# Design review: a minibinder against a bacterial tetratricopeptide repeat protein

The target was a bacterial tetratricopeptide repeat protein.

Target sequence: MTRIGQTRMLLHGGDREEARNRFGELWQRLAVDGAPLHRCTLAHYMADAQDDPYDELAWDLRALTAAEGSEGRGDAALRALYPSLHLNLAADYVKLRRPDAARVHLDRARAASHALHDDGYGNGVRAAIARLTERLGTQ

Starting binder: MEDEEILEELKELFNQAMEEYESKAFSSREEFIEYMVELIEKSNYDVDELEEAFFAYIDELFKGDVSEDAYVVATIVMAAFARLKKRLKRR

Predicted starting complex, target first:
Amino acid sequence: MTRIGQTRMLLHGGDREEARNRFGELWQRLAVDGAPLHRCTLAHYMADAQDDPYDELAWDLRALTAAEGSEGRGDAALRALYPSLHLNLAADYVKLRRPDAARVHLDRARAASHALHDDGYGNGVRAAIARLTERLGTQ
Amino acid sequence: MEDEEILEELKELFNQAMEEYESKAFSSREEFIEYMVELIEKSNYDVDELEEAFFAYIDELFKGDVSEDAYVVATIVMAAFARLKKRLKRR
Repeated sequence: MTRIGQTRMLLHGGDREEARNRFGELWQRLAVDGAPLHRCTLAHYMADAQDDPYDELAWDLRALTAAEGSEGRGDAALRALYPSLHLNLAADYVKLRRPDAARVHLDRARAASHALHDDGYGNGVRAAIARLTERLGTQ
Repeated sequence: MEDEEILEELKELFNQAMEEYESKAFSSREEFIEYMVELIEKSNYDVDELEEAFFAYIDELFKGDVSEDAYVVATIVMAAFARLKKRLKRR
């Protein structure tokens, strides 16, 4: 069980402030020389722990940098996260009332969906992409 | 035409914000947001067009390697746009 996994259990248990504190401690360690996959995963979970949509976006942007920066390119495990990374950014931009930016990221999430496995996680991401596509189409 | 001018103004605003943040010019997030609201208003560009250019800019910026400060500054600038638009709607 990684420290990231332990902190995620706090978030699911509803202790968002403690989760943010623990993720922040982990981020300080990972920012120096953490693996791109760990930085990306941590940034994603930190975004989920935020109450402020601007803070949520900032953490999702950190996840994008980890995945698309020079260190993360070519990593097959990170490419499997691309659909969810872009989906999260699209959702953030919807919350911020920026549908044009949201559509850019939603299109990228859809284009990357071939990297998703046919399992509970992958099907969940596909369903979320479909729901957001429908919401943006009614605007 | 004005798209290039708007993008250059946006880049100047972001660079100014980065310099102020790195120099620790402000003691609080709120003080910084208010400074950025004034800076955007003084630019005399259309706020919606400038904000659209800003979102496009940060989408490309964060595909590369950036300093940790850039993420915080981007959220401050976004909040400043939201605050200014809300004020202009009340006028």

Every structure here was predicted, and every binding outcome was inferred from those predictions rather than measured.

## Binder helix 3 and the turn into helix 4

The first design, Glu51Lys+Glu68Phe, underperformed the starting binder in silico. Neither could be placed on the target with confidence, so contacts offered no explanation. The starting sequence remained the current lead.

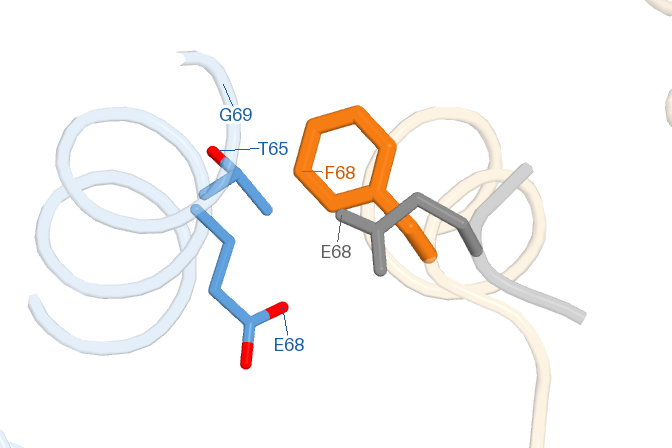
Binder Glu68Phe near target Thr65, Glu68 and Gly69, with the old side chain gray, the new one orange and target residues blue. The close-ups each come from a single predicted structure, whose polar contacts are dashed; the text counts only contacts that most of the models share.

Ser27Lys+Phe62His+Ser67Pro outperformed the start in silico and became the current lead. The binder now had a defined position, with its His62 resting on target Leu64 and Thr65 and hydrogen-bonding to target Glu68. Phenylalanine cannot make that bond, which may explain the gain, although the two loop swaps could have helped without lasting contacts of their own.

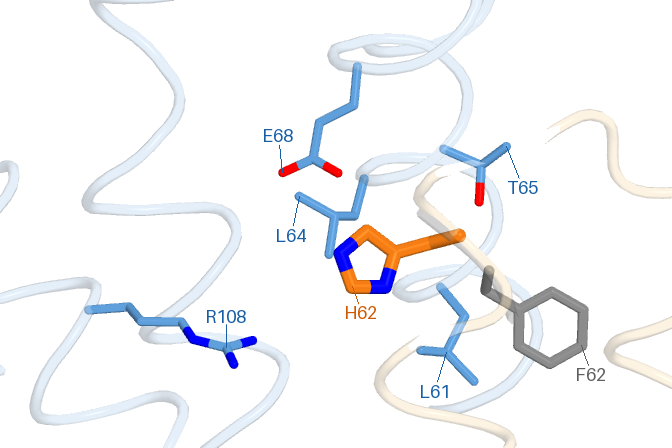
Binder Phe62His beside target Leu64, Thr65 and Glu68.

## The faces of binder helices 3 and 4

With His62Gly+Thr75Phe, the binder underperformed the current lead by a wide margin and no longer docked convincingly. Glycine removed the ring that bonded to target Glu68, while phenylalanine may have crowded target Tyr54 and Ala58, where threonine had fitted.

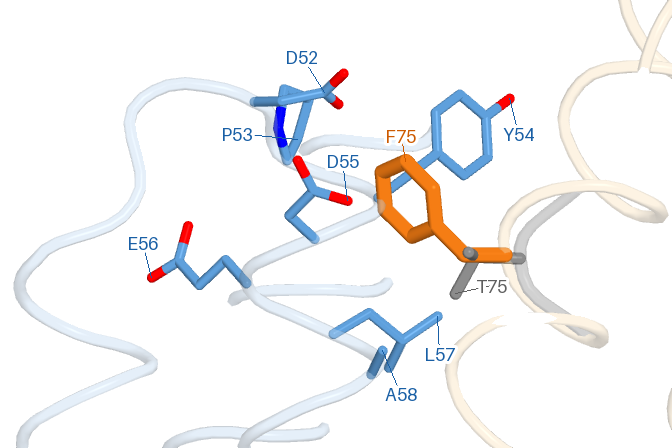
Binder Thr75Phe with target Tyr54, Asp55, Leu57 and Ala58.

Glu52Asp+Phe55Leu+Tyr71Asp also underperformed heavily, leaving no reliable complex. Binder Glu52 had formed a salt bridge with target Arg98, binder Phe55 had lain against target Tyr93 and Arg98, and binder Tyr71 had covered target Ala58, Leu61 and Arg62. Losing both aromatic rings plausibly removed too much packing surface.

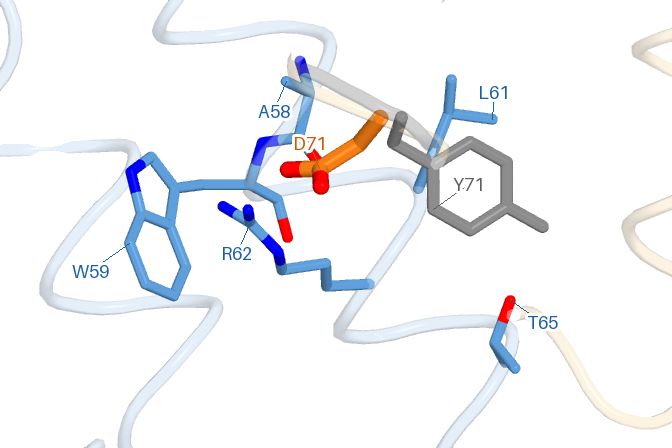
Binder Tyr71Asp facing target Ala58, Leu61, Arg62 and Thr65.

Next came Asp59Tyr+Thr75Met, which greatly underperformed in silico. Tyrosine took away the charge that paired with target Arg108, and methionine lengthened the side chain facing target Tyr54 and Ala58. Either could account for the binder's uncertain placement.

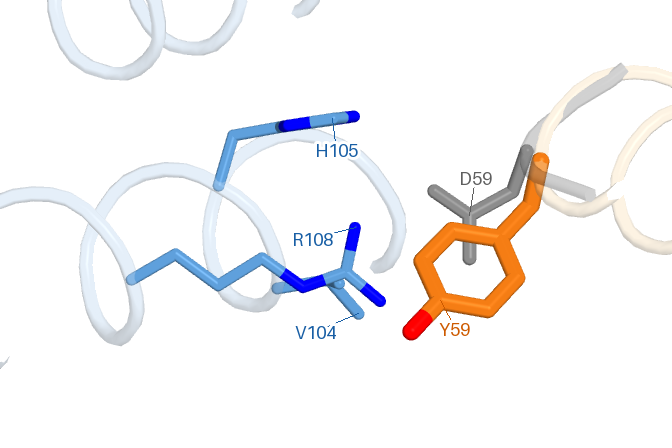
Binder Asp59Tyr near target Val104, His105 and Arg108.

Glu52Ile+Asp59Glu+Met78Ile underperformed too, though less severely, and its docking was unresolved. It removed an acid paired with target Arg98, lengthened the one paired with target Arg108, and put a branched residue where methionine had met target Leu57. Their separate costs were unknown.

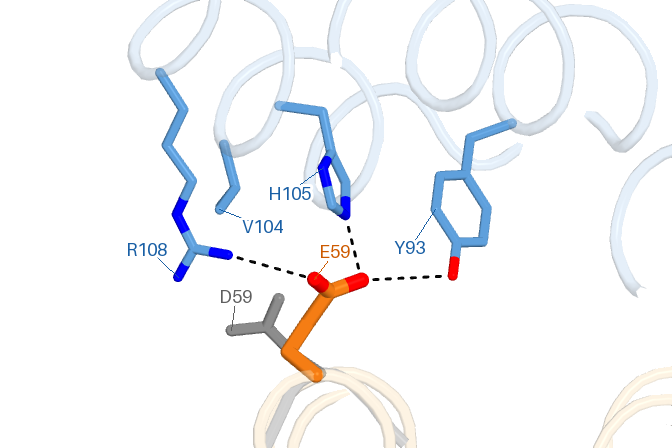
Binder Asp59Glu with target Tyr93, His105 and Arg108.

The Ile58Lys+Asp59Ser+Glu68Asp design underperformed badly and found no clear seat on the target. Lysine put a charge where isoleucine had touched target Leu61, and serine gave up the salt bridge to target Arg108. Shortening binder Glu68 may also have put its partners, target Trp27 and Arg39, out of reach.

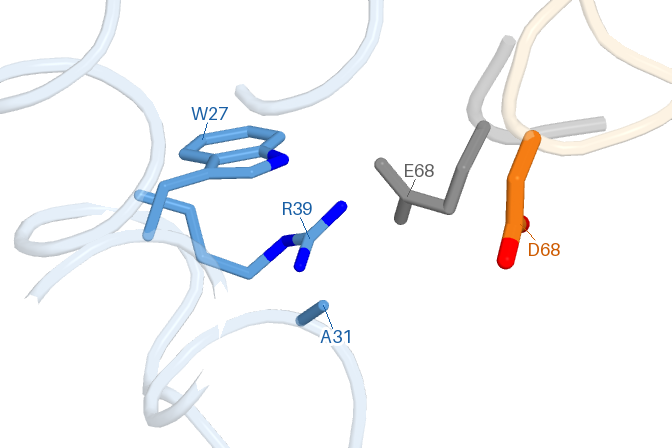
Binder Glu68Asp near target Trp27, Ala31 and Arg39.

Glu52Asp+Ile58Val+Tyr71Phe roughly matched the current lead in silico and was not kept. Aspartate preserved the bridge to target Arg98, which binder Glu51 now also touched, while valine only grazed target Leu61 and Tyr93. Phenylalanine lost the hydrogen bond to target Thr65 but lay against it and target Leu61 and Arg62, suggesting that the ring mattered more than the hydroxyl.

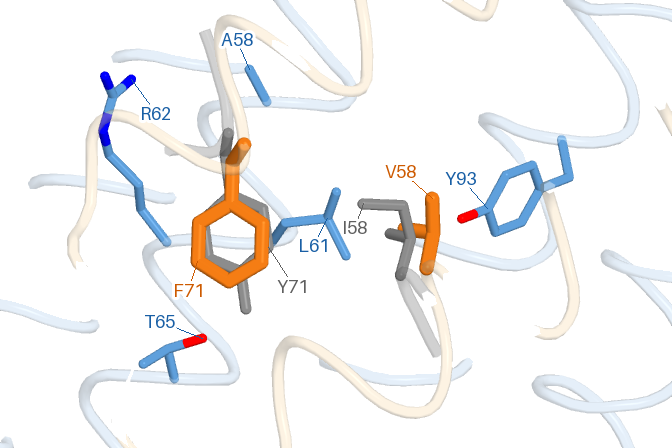
Binder Tyr71Phe and Ile58Val with target Leu61, Arg62, Thr65 and Tyr93.

## The target's Tyr54 patch and the surface beside it

Arg29Phe+Thr75Ile+Ala79Ile sharply underperformed the current lead, with no dependable arrangement of the chains. Binder Thr75 and Ala79 had both sat against target Tyr54, which binder Arg29 had brushed. Larger side chains on helix 4 may have overfilled this close approach.

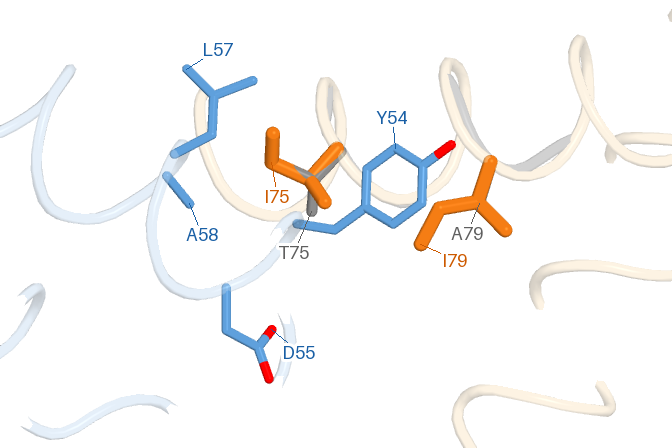
Binder Thr75Ile and Ala79Ile opposite target Tyr54, Asp55, Leu57 and Ala58.

In silico, Glu52Tyr+His62Leu+Asp69Met underperformed by a large margin, and its position was ambiguous. Binder Asp69 had only skimmed target Arg62, so the likelier costs were the salt bridge to target Arg98 and the hydrogen bond to target Glu68, which tyrosine and leucine respectively could not reproduce.

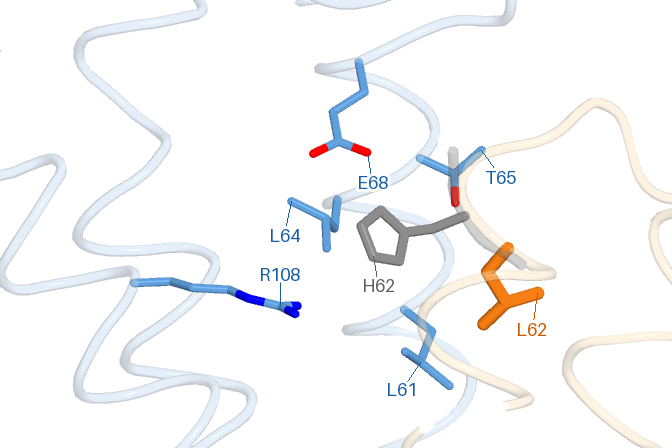
Binder His62Leu beside target Leu64, Thr65 and Glu68.

Phe55Asp+Thr75Leu likewise underperformed severely and gave no trustworthy complex. A small acid replaced the ring lying on target Tyr93 and Arg98, while leucine added bulk opposite target Tyr54 and Ala58. Lost packing and crowding were both plausible causes.

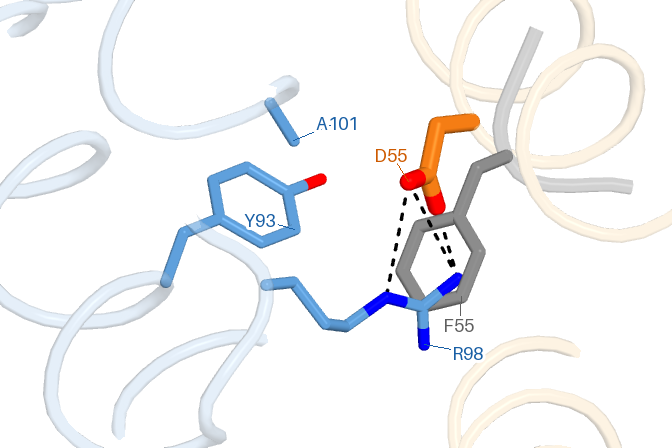
Binder Phe55Asp with target Tyr93, Arg98 and Ala101.

Combining Tyr71Ala+Thr75Ile+Ala79Met produced a design that far underperformed the current lead. Alanine removed the ring spanning target Ala58, Leu61 and Arg62, and the other swaps enlarged the side chains facing target Tyr54. The binder lost its defined placement, perhaps because helix 4 no longer matched the target's shape.

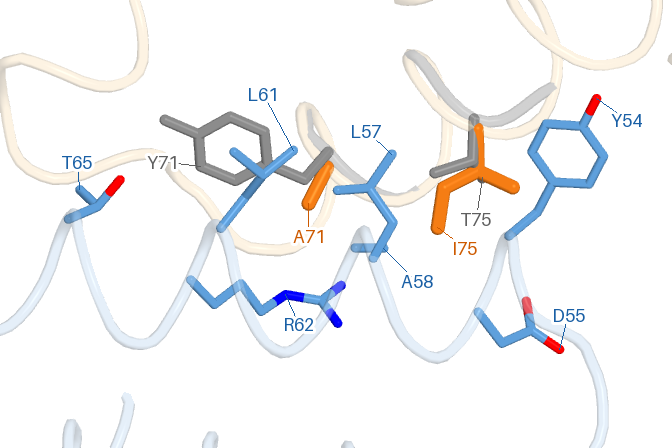
Binder Tyr71Ala and Thr75Ile along target Tyr54, Ala58, Leu61 and Arg62.

## Around target Arg62, Thr65 and Glu68

His62Arg+Lys63Val+Glu68Lys came out about level in silico and was set aside. The new arginine touched target Leu64 and formed a salt bridge with target Glu68. It also brought positive charge near target Arg108, just as valine removed one. Binder Lys68 lost the glutamate's bonds to target Trp27, Arg39 and Arg62, so these were either dispensable or compensated for.

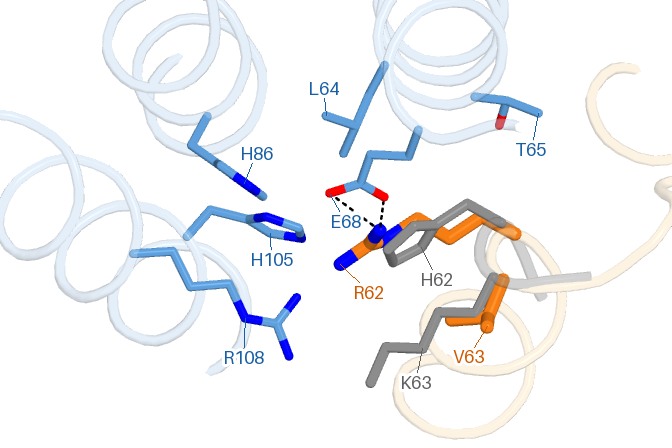
Binder His62Arg and Lys63Val near target Leu64, Glu68 and Arg108.

Glu52Asp+Asp69Glu+Val72Thr also performed on a par with the current lead, which stayed in place. Threonine turned a glancing contact with target Arg62 into a hydrogen bond. Possibly offsetting this, binder Asp52 scarcely reached target Arg98 and binder Glu69 made no lasting contact.

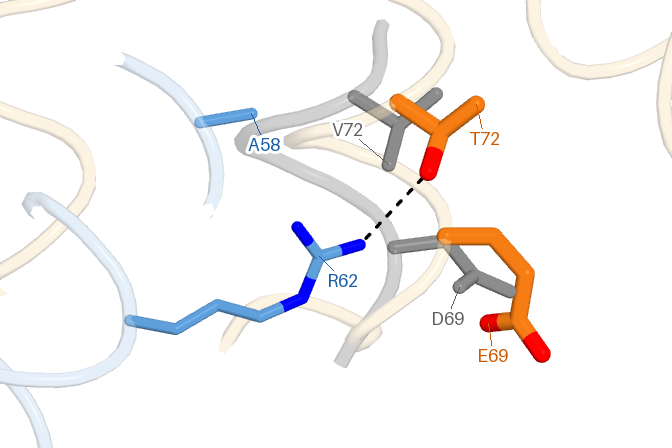
Binder Val72Thr and Asp69Glu with target Ala58 and Arg62.

## Binder helices 2 and 4

Arg29Ala+Val66Thr+Val72Ile strongly underperformed in silico and could not be docked reliably. Binder Val66 had rested on target Thr65, but binder Arg29 had only brushed target Tyr54 and Asp55, and binder Val72 was similarly marginal at target Ala58 and Arg62. These modest contacts did not explain so large a loss.

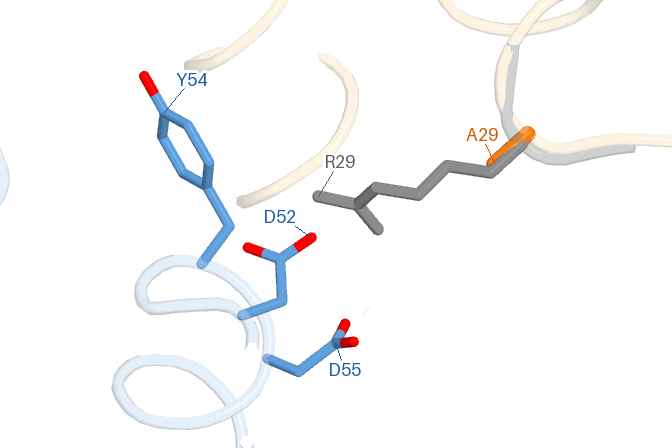
Binder Arg29Ala near target Asp52, Tyr54 and Asp55.

Lys42Glu+Val72Thr+Thr75Ala far outperformed the current lead in silico and replaced it. Binder Thr72 hydrogen-bonded to target Arg62, binder Ala75 settled against target Asp55, and position 42 still had no steady partner. Elsewhere, binder Arg29 gained a salt bridge to target Asp52, binder Phe55 reached target Leu57, and binder Asp59 traded its bridge to target Arg108 for a hydrogen bond to target Tyr93. Binder Tyr71 and Ala79 lost their packing on target Ala58 and Tyr54, respectively.

The smaller residue at 75 may have let the helices reseat. That would fit the losses in every design that enlarged it and the earlier tie involving Val72Thr, but Thr75Ala was never tested alone.

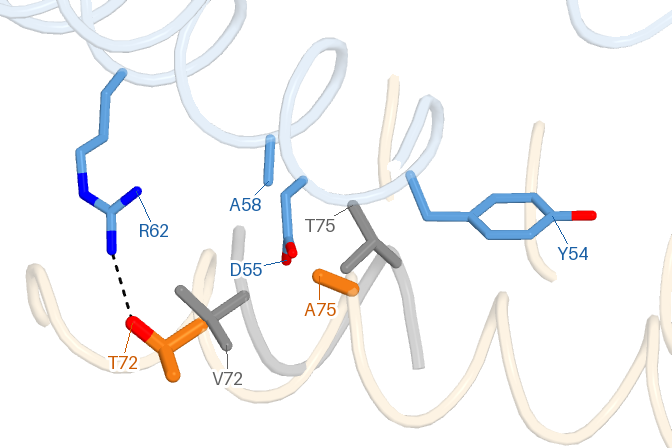
Binder Thr75Ala and Val72Thr against target Tyr54, Asp55, Ala58 and Arg62.

## Around target Tyr93 and Arg98

Against this current lead, Glu52Ala+Asp59Asn+Ala82Glu underperformed greatly. Alanine gave up the bridge to target Arg98, and asparagine kept the hydrogen bond to target Tyr93 but lost target His105. Glutamate still touched target Tyr54, placing a charge against its ring. Binder Ala79 regained that tyrosine, while binder Phe55 and Ala75 lost their packing on target Leu57 and Asp55. Removing both helix 3 acids probably contributed to the loss.

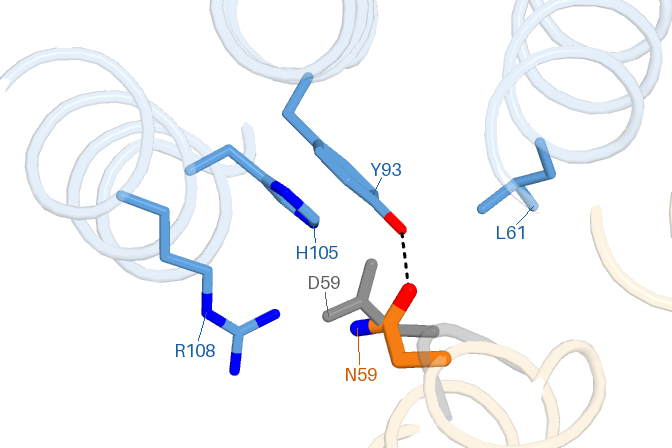
Binder Asp59Asn with target Tyr93, His105 and Arg108.

Glu52Asp+Leu61Phe outperformed the current lead in silico and was kept. Aspartate retained the bridge to target Arg98, and phenylalanine lightly touched target Thr65, whereas leucine had made no consistent contact. Binder Ile58 and Ala79 gained packing on target Leu61 and Tyr54, while binder Tyr71 lost its packing on target Thr65. The benefit may have come from a subtle adjustment of fit, with neither swap isolated as the cause.

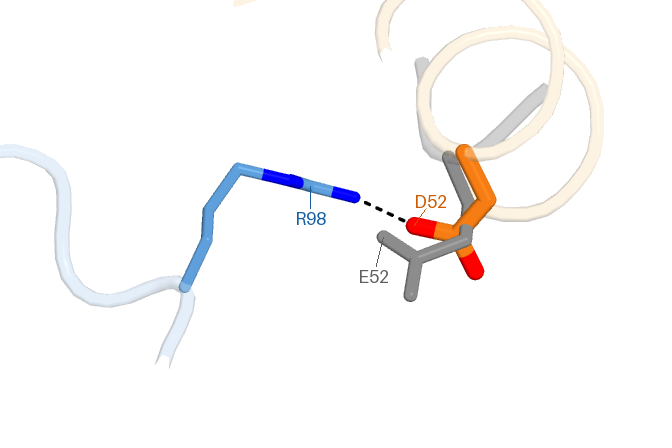
Binder Glu52Asp beside target Arg98.

## The whole interface

That last design was the best overall, far outperforming the start in silico with a confidently predicted interface. It carried Ser27Lys+Lys42Glu+Glu52Asp+Leu61Phe+Phe62His+Ser67Pro+Val72Thr+Thr75Ala.

Final binder: MEDEEILEELKELFNQAMEEYESKAFKSREEFIEYMVELIEESNYDVDELEDAFFAYIDEFHKGDVPEDAYTVAAIVMAAFARLKKRLKRR

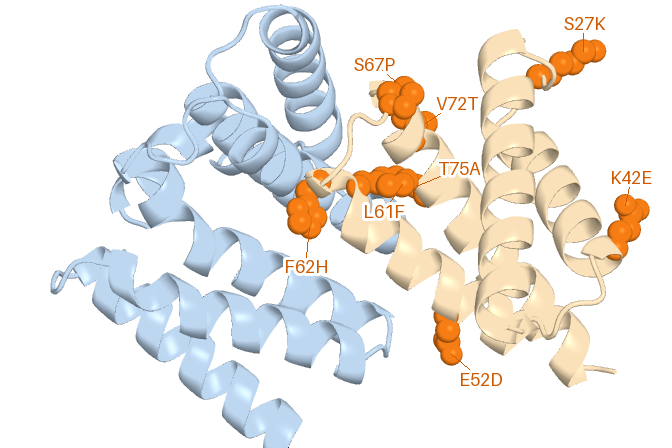
The final complex, with the target pale blue, the binder pale orange and side chains that differ from the start as orange spheres.

The predictions favored a nonpolar center on binder helices 3 and 4. Aromatic rings at binder positions 55 and 71, supported by Ile58 and Met78, covered target Leu57, Leu61, Tyr93 and Leu96. Opposite target Tyr54, they favored a flat face of alanines at 75, 79 and 82.

Around that center, they favored complementary polar groups. Binder acids at 51 and 52 met target Arg98, binder Asp59 engaged target Tyr93, His105 and Arg108, and binder Arg29 paired with target Asp52 and Asp55. A hydrogen-bond donor at 62, histidine or possibly arginine, suited target Glu68. Binder Thr72 and Glu68 met target Arg62, although that glutamate appeared replaceable.

Because the swaps came in groups, each preference is an inference. On that evidence, the predictions favored avoiding extra bulk at binder positions 75 and 79, nonaromatic residues at 55 and 71, loss of the acids at 52 and 59, and a side chain at 62 that cannot donate a hydrogen bond.